Nanobody mutants against a DUF2294 family protein

The target is a DUF2294 family protein from Bacillales: MLMKQPLNTIKQEVTRAYNSINQEIFGMGVRSQRIDFVENKIYISAIHKRIPALKILDECDRTLTIQVDKALIEANKRLLREQLELIVGVPIKTILKDYDPQTEYSVTVIIFMENLESNHLQVGTSRNN

The starting nanobody, numbered sequentially along the chain, is: QVQLVESGGGSVQAGGSLRLSCAASGYTSDIRTMGWFRQAPGKEREGVAALTVKYDLTYYADSVKGRFTVSLDNAKNTVYLQMNSLKPEDTALYYCAAANGYSLRALLRGDADYWGQGTQVTVSA

Here is the predicted structure of the unmutated complex.
């Protein structure tokens, strides 16, 4: 039996933080998401709709929307670092993130300085073969 | 069976400095986070500053950023709060808290496993 900081509680906190930050930056919710904890990493894959104004601009000025996408990703990473370090209690080494507007897929990998041990977190269903 | 004992409180004029200490004793090997809370009369207890014991990860409330510094002497299991540029609004009973969990967010919510009795800080205009 997991004691103190059960895995479901930490995973729920990370999920809420991810969703809240996406709502704040993009103004709309995440359609679906998967969050996996593996060793020293959190993998987040998600689907969320392209902001309608940017969708229109993609057709006529993709160079501009690329710059906007990069800036939004950097803002997202900063907010994620602040929240996730508090939730997990381990310093973050780096966050890697990208978004594909054609498929509306987002991938985020948070790499922590140390492995997320069982007394920090437990990987819930990471091995379903 | 962890005991937390605060010291270093007192009275000081605005602009002054104080250093609070919190010594942890007993079965301390499982303490992962430590921090400081304060409660003024008629107000709710609020988290002020906290750190992880193992890592160099700290938190400060917006009201104290740049003025307060939390630090740890791991060999003595003692956490310190250096309070500079004190204001009358900093007047409160200051509590040390510690938790076995790693989450600073959980500690700052008040999900601490151990609490001290508190030390009074009074800042006069």
């Amino acid at each position: 039996m997991l004691m103190k900081q059960p895995l479901n509680t930490i995973k729920q906190e990370v999920t809420r933080a991810y969703n809240s930050i996406n709502q704040e930056i993009f103004g709309m919710g995440v359609r679906s998401q998967r969050i996996d904890f593996v060793e020293n990493k959190i993998y987040i894959s998600a689907i969320h709709k392209r902001i309608p104004a940017l969708k229109i601009l993609d057709e006529c000025d993709r160079t501009l929307t690329i710059q906007v996408d990069k800036a939004l990703i950097e803002a997202n990473k900063r907010l994620l670092r602040e929240q996730l370090e508090l939730i997990v209690g381990v310093p973050i080494k780096t966050i890697l993130k990208d978004y594909d507007p054609q498929t509306e897929y987002s991938v985020t990998v948070i790499i922590f300085m140390e492995n997320l041990e069982s007394n920090h977190l437990q990987v819930g269903t990471s091995r379903n073969n | 069976q962890v005991q937390l004992v605060e010291s270093g409180g007192g009275s000081v004029q605005a602009g002054g400095s104080l250093r609070l200490s919190c010594a942890a004793s007993g079965y301390t090997s499982d303490i992962r986070t430590m921090g400081w809370f304060r409660q003024a009369p008629g107000k709710e207890r609020e988290g002020v500053a906290a750190l992880t014991v193992k890592y160099d990860l700290t938190y400060y409330a917006d009201s104290v950023k740049g003025r307060f510094t939390v630090s740890l002497d791991n060999a003595k299991n003692t956490v310190y709060l250096q309070m500079n540029s004190l204001k009358p609004e900093d007047t409160a009973l200051y509590y040390c808290a510690a938790a076995n969990g790693y989450s600073l967010r959980a500690l700052l919510r008040g999900d601490a496993d151990y609490w001290g009795q508190g030390t009074q800080v009074t800042v006069s205009a």

All structures and binding outcomes here are computer predictions, with nothing measured at the bench.

Judged against the starting design, our first baseline, T52→Q/K54→Q/Y55→T/Y102→D confers greatly diminished predicted binding. In the baseline, CDR2 residue K54 forms a salt bridge with target E114, while Y55 hydrogen-bonds to E114 and rests on target V90 and P91. Y102 in CDR3 lies against target N119 and H120, and T52 only grazes target G89. The mutant has no reliable pose. Removing a positive charge and two aromatic rings plausibly costs too much, though their effects can't be separated.

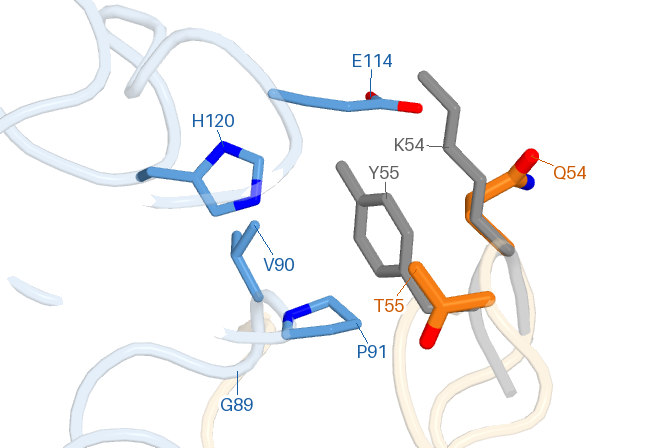
Y55→T and K54→Q laid onto the earlier pose near target V90, P91 and E114, with old side chains gray, new ones orange and target residues blue. Here and below, any dashes link polar atoms that lie close in one sampled model; a bond that most other predictions lack is treated as absent in the text.

For A106→R in CDR3, the model expects binding to hold. The alanine brushes target Q5, and the arginine, in a shifted pose, brushes target E13 and V123. Neither makes a substantial contact, and the baseline stays.

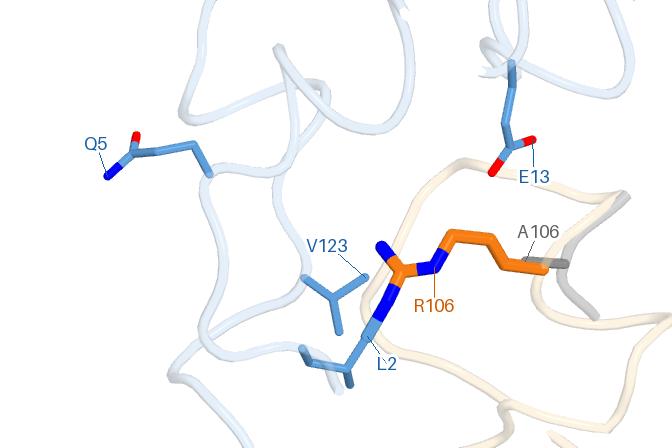
A106→R with target Q5, E13 and V123.

It would seem that R32→S/L57→I/R105→I/D113→T leaves predicted affinity about where it was. In CDR2, I57 covers the same target patch as leucine did: E85, G89, V90 and P91. In CDR3, I105 gives up arginine's hydrogen bond to target Q83 but keeps the backbone bond to target L86 and packs against L86 and I87. Binder positions 32 and 113 have no steady contact either way. The pose moves and binder S103 loses its bond to L86. Hydrophobic side chains appear acceptable at 57 and 105, but nothing is carried forward.

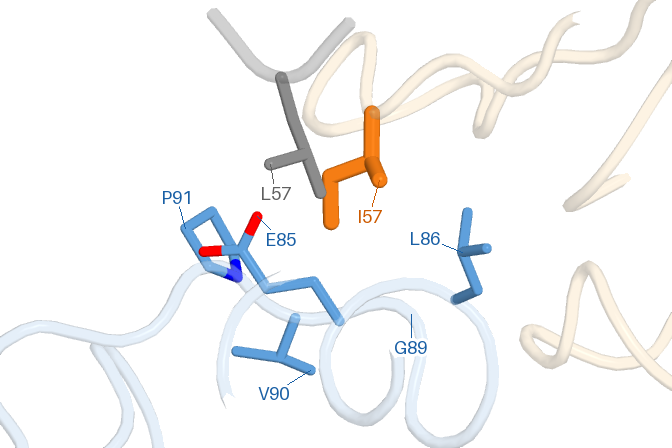
L57→I beside target E85, G89, V90 and P91.

The predicted effect of R32→Y/N100→T/G101→L/A106→R on affinity is beneficial. Y32 in CDR1 hydrogen-bonds to the backbone of target G89, where arginine had no steady partner. In CDR3, T100 and R106 touch the target only lightly and L101 makes no lasting contact. The pose shifts, taking binder Y55 off target V90. The new bond is a plausible contributor, but the gain belongs to the set, which becomes the baseline.

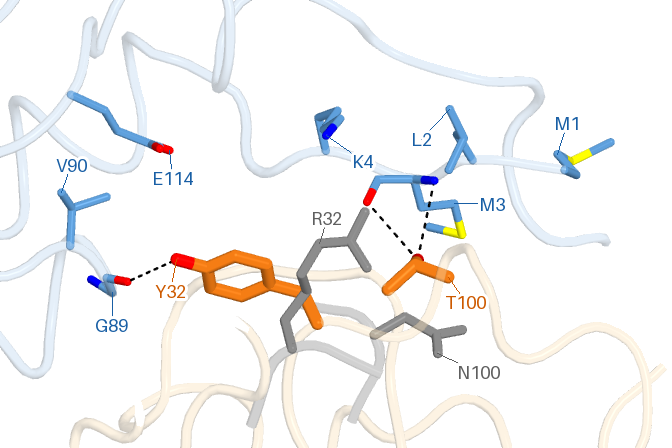
R32→Y and N100→T with target G89 and M1 to K4.

Against this baseline, T52→P/Y59→V/D113→F confers much weaker predicted binding. In CDR2, T52 had been packing against target G89 and Y59 against target L86, while D113 had no steady contact. The model can't place the mutant with confidence. Proline may distort the loop, and valine may be too short to reach L86.

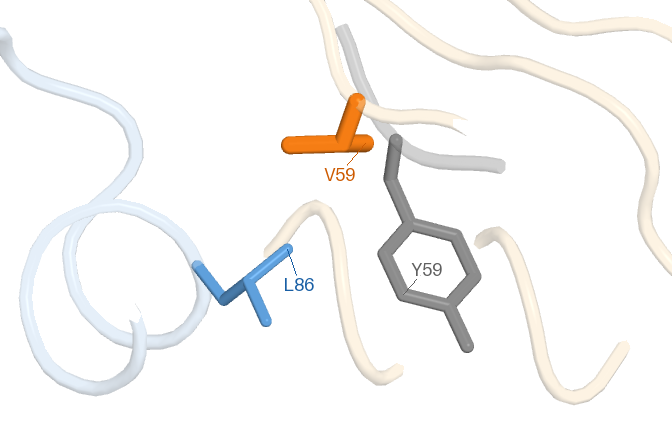
Y59→V near target L86.

For L57→V/Y59→H/Y102→H, the model expects binding to fall sharply. All of these are packing positions: L57 on the target's E85 and G89 to P91, Y59 on its L86, and Y102 on its K4, V90, N119 and H120. No trustworthy pose emerges. Each replacement is smaller, so lost surface coverage is a reasonable guess.

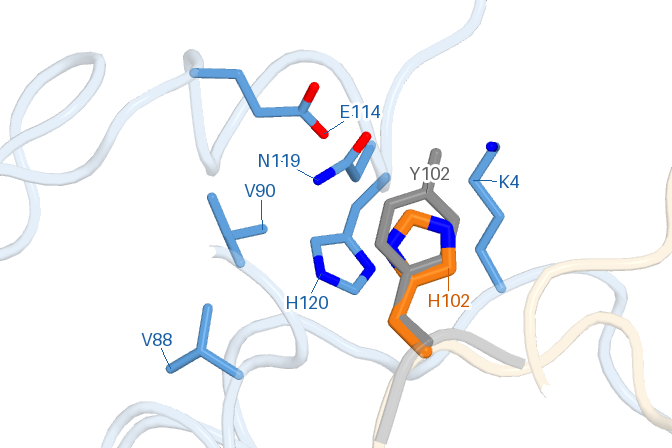
Y102→H among target K4, V90, N119 and H120.

Y32→E/S103→T/D113→E would seem to leave predicted affinity far lower. Baseline Y32 bonds to the backbone of target G89, and the hydroxyl of S103 in CDR3 bonds to the backbone of target L86 and I87. D113 has no regular partner. The mutant's placement is too uncertain to read. Glutamate is a poor hydrogen-bond donor, and threonine's extra methyl could crowd a close backbone contact.

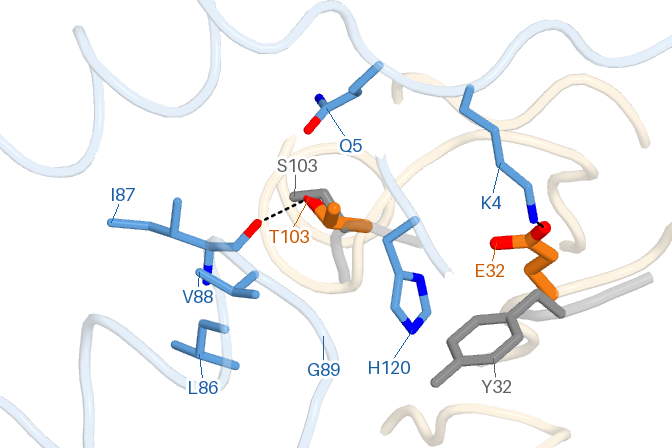
S103→T and Y32→E by target L86, I87 and G89.

The expected effect of Y59→K/T100→V/Y102→W on affinity is detrimental. K59 still packs against target L86, and position 100 stays peripheral. W102 keeps target V90 and picks up L121 and a backbone bond to Q5, but leaves K4, N119 and H120. Binder Y55 regains V90, yet S103 and R105 lose their bonds to target L86, and R109 loses its salt bridge to target E13. The larger ring may be unseating CDR3, though it isn't tested alone.

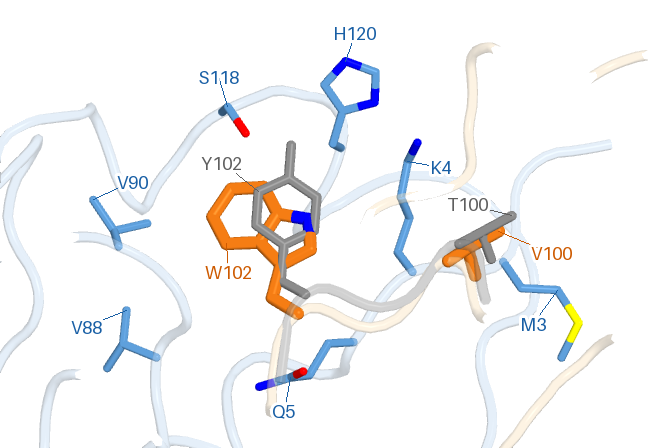
Y102→W and T100→V with target M3, Q5, V90 and H120.

Compared with the baseline, S103→T/L104→V/D111→M confers greatly reduced predicted binding. In CDR3, L104 had packed against target L86 and paired with it backbone to backbone, beside the bonds from S103. D111 had no steady contact. No dependable pose results, perhaps because two adjacent beta-branched residues fit badly where the chains run so close.

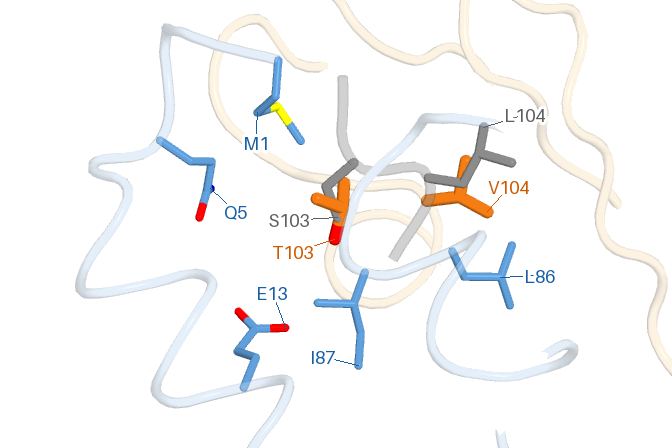
S103→T and L104→V next to target L86 and I87.

For L57→A/S103→G/D111→T, the model expects a steep drop in binding and finds no convincing pose. Alanine removes most of the side chain lying over target G89 to P91, and glycine removes the hydroxyl that bonds to target L86 and I87. D111 had no steady partner to lose. Going smaller at 103 appears to be no remedy, though the loss at 57 could also be responsible.

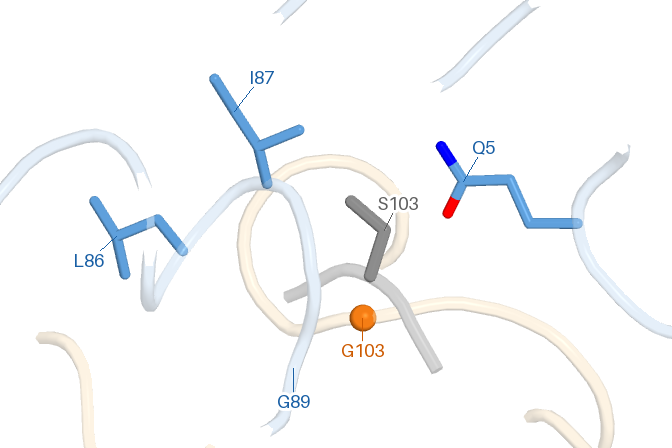
S103→G laid onto the earlier pose near target L86 and I87.

It would seem that R105→V leaves modelled affinity where it was. Valine loses the hydrogen bond to target Q83, keeps the backbone bond to target L86 and packs against L86 and I87. Binder S103 lets go of L86, and binder R109 ends up near the like-charged target R16. Gains and losses may cancel, and the baseline is unchanged.

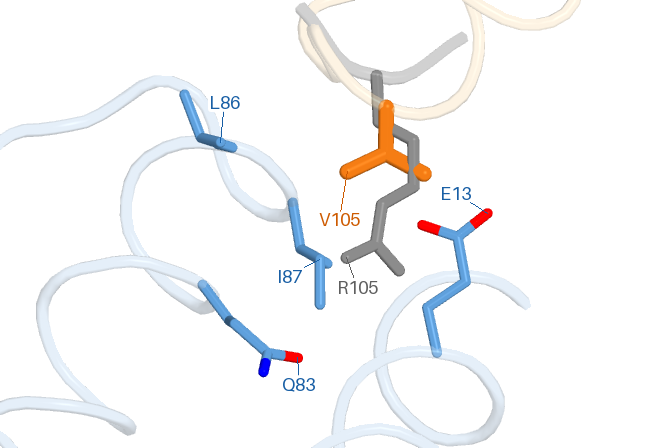
R105→V with target Q83, L86 and I87.

The predicted effect of T52→H/R105→V/R109→N is favorable. H52 keeps threonine's packing on target G89 and adds a hydrogen bond to its backbone. V105 sits on target L86 and I87, while N109 gives up the salt bridge to target E13. As the pose shifts, binder Y32 trades its G89 bond for packing on target H120, Y55 regains target V90, and Y102 reaches G89. Binder S103 loses its bond to L86, and L104 its packing there. Since V105 alone was neutral, the gain presumably needs H52, N109 or the combination. This mutant is the new baseline.

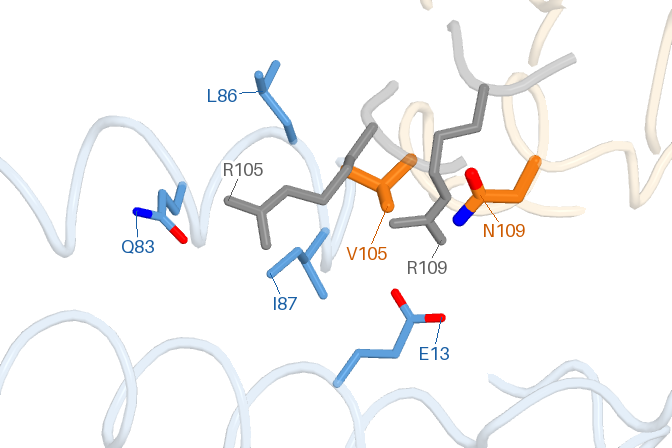
R105→V and R109→N with target E13, Q83, L86 and I87.

Judged against that baseline, S103→T/L104→I/D111→E confers far poorer predicted binding. S103 had been bonding to the backbone of target I87 and L104 to that of target L86, with D111 unengaged. The mutant can't be placed reliably. Every mutant with threonine at 103 has fared this way, which suggests a tight site, although other replacements always came with it.

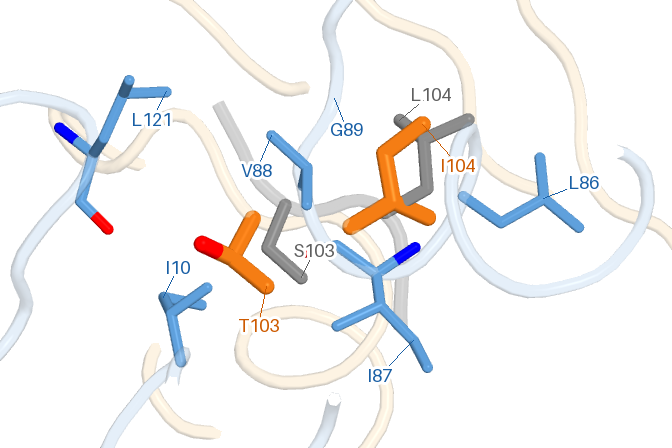
S103→T and L104→I laid onto the earlier pose by target L86 and I87.

For M34→L in CDR1, the model expects binding to stay level. Neither side chain has a steady target contact, as fits a position that usually faces the nanobody core. Binder L104 regains its packing on target L86 without evident benefit, and the replacement isn't kept.

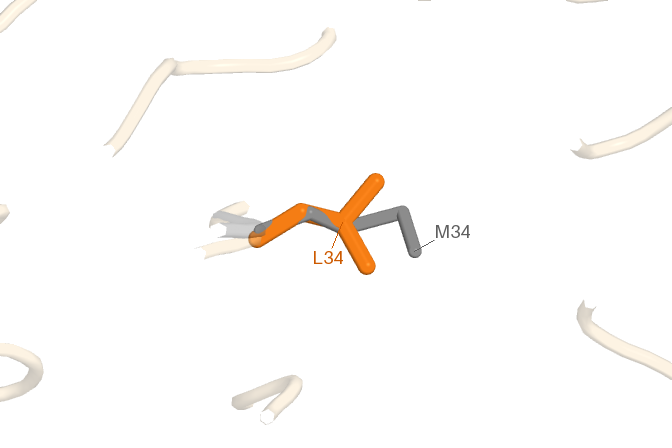
M34→L, with no target residue close enough to draw.

T58→I in CDR2 seems to leave predicted affinity unchanged. Both side chains only skim target L86, so the added hydrophobicity probably has little to bury against. The baseline stands.

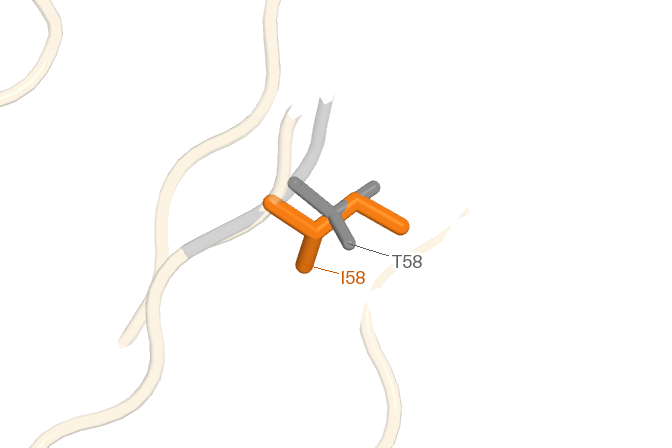
T58→I, with no target residue near enough to show.

The computed effect of A99→S on affinity is beneficial. This CDR3 alanine had no steady contact, whereas serine hydrogen-bonds to target R127. Binder L101 now packs against target H120 and R127, and L104 against target L86. As a lone replacement, S99 gets the credit, probably because its hydroxyl helps hold the target's C-terminal stretch against the loop. It joins the baseline.

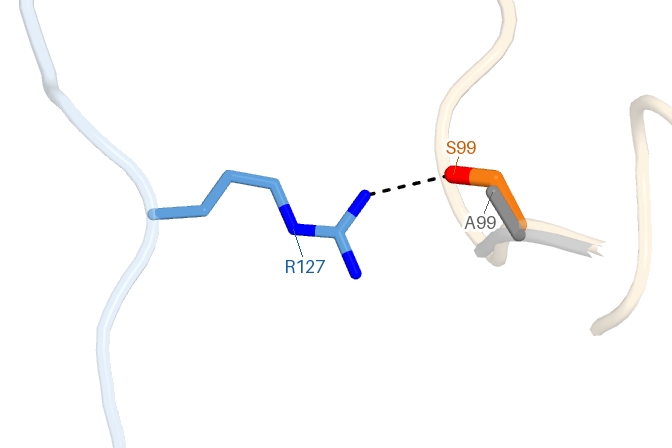
A99→S with target R127.

Relative to this baseline, T100→G/V105→R/R106→A confers diminished predicted binding. R105 forms a salt bridge with target E13 and a hydrogen bond to target Q83. However, A106 loses arginine's packing on target I10 and its bond to the backbone of target T125, and G100 loses light contact with target H120 and R127. The pose shifts, and although binder L57 gains target P91, L101 comes off H120, Q122 and R127. A loosened hold on the target's tail may outweigh the new bonds. Arginine at 106 was neutral in the starting design, so any value it has likely depends on context.

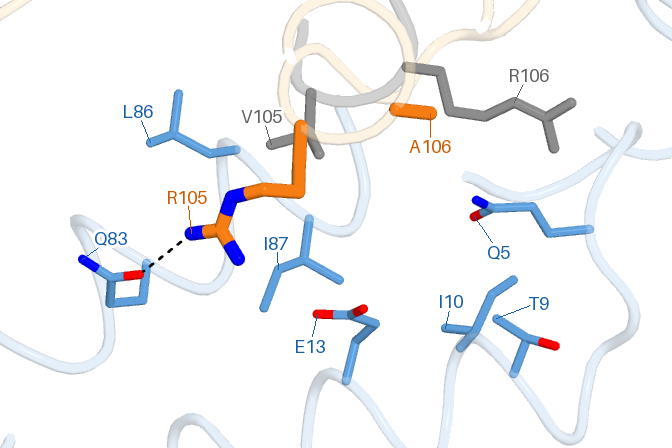
V105→R and R106→A with target I10, E13, Q83 and I87.

For K54→Y/L104→I/D113→V, the model expects binding to fall a long way. Y54 loses the salt bridge to target E114, and V113 loses the one that D113 makes with target R127 in this baseline. I104 keeps leucine's contacts with target L86. In the shifted pose, binder R106 gains target T9, but L101 leaves H120 and R127, and Y102 leaves E114. The lost charge pairs are the likeliest explanation, though neither is isolated.

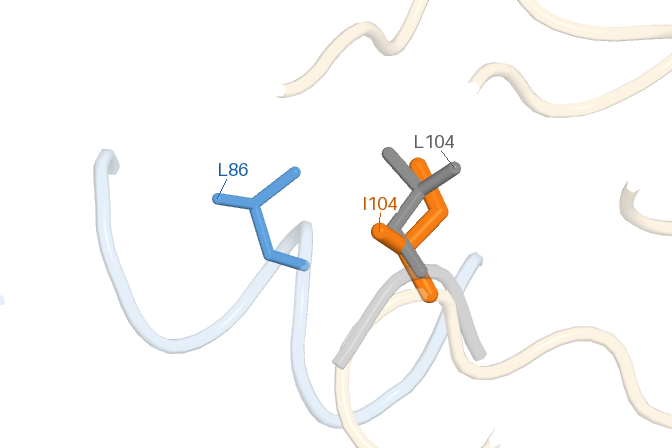
L104→I against target L86.

The best design overall is the baseline established by A99→S, predicted to bind far better than the start and with a confidently modelled interface. It carries R32→Y/T52→H/A99→S/N100→T/G101→L/R105→V/A106→R/R109→N and reads: QVQLVESGGGSVQAGGSLRLSCAASGYTSDIYTMGWFRQAPGKEREGVAALHVKYDLTYYADSVKGRFTVSLDNAKNTVYLQMNSLKPEDTALYYCAASTLYSLVRLLNGDADYWGQGTQVTVSA

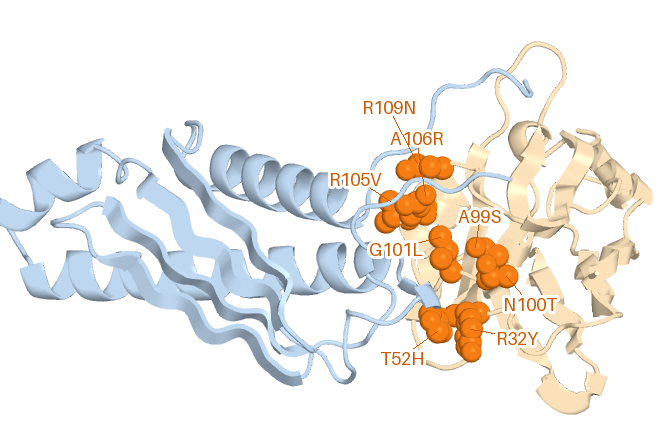
The whole final complex, with the target pale blue, the binder pale orange and side chains that differ from the start as orange spheres.

The predictions favor a binder that lies closely along the target's E85 to P91, a helix end and loop offering both hydrophobic side chains and exposed backbone. CDR3 meets it with a small hydroxyl at S103 and with backbone bonds and aliphatic packing from L104 and V105, though 105 also tolerates arginine or isoleucine. CDR2 adds a hydrogen-bonding ring at H52 for target G89, and sizeable packing side chains at Y55, L57 and Y59.

Around that core, the model favors K54 and the hydroxyls of Y55 and Y102 for target E114, with Y32, L101 and Y102 gathered on target H120. Target R127 is met by the hydroxyl of S99 and the acidic D111 and D113, while binder R106 reaches target I10 and T125. A salt bridge to target E13 appears dispensable.

The predictions argue against replacing S103, putting beta-branched residues at 104, removing the charge at 54, swapping out the tyrosines at 55, 59 and 102, or cutting 57 down to valine or alanine. These warnings all come from combined replacements, so they are less certain position by position than the predicted gain from serine at 99.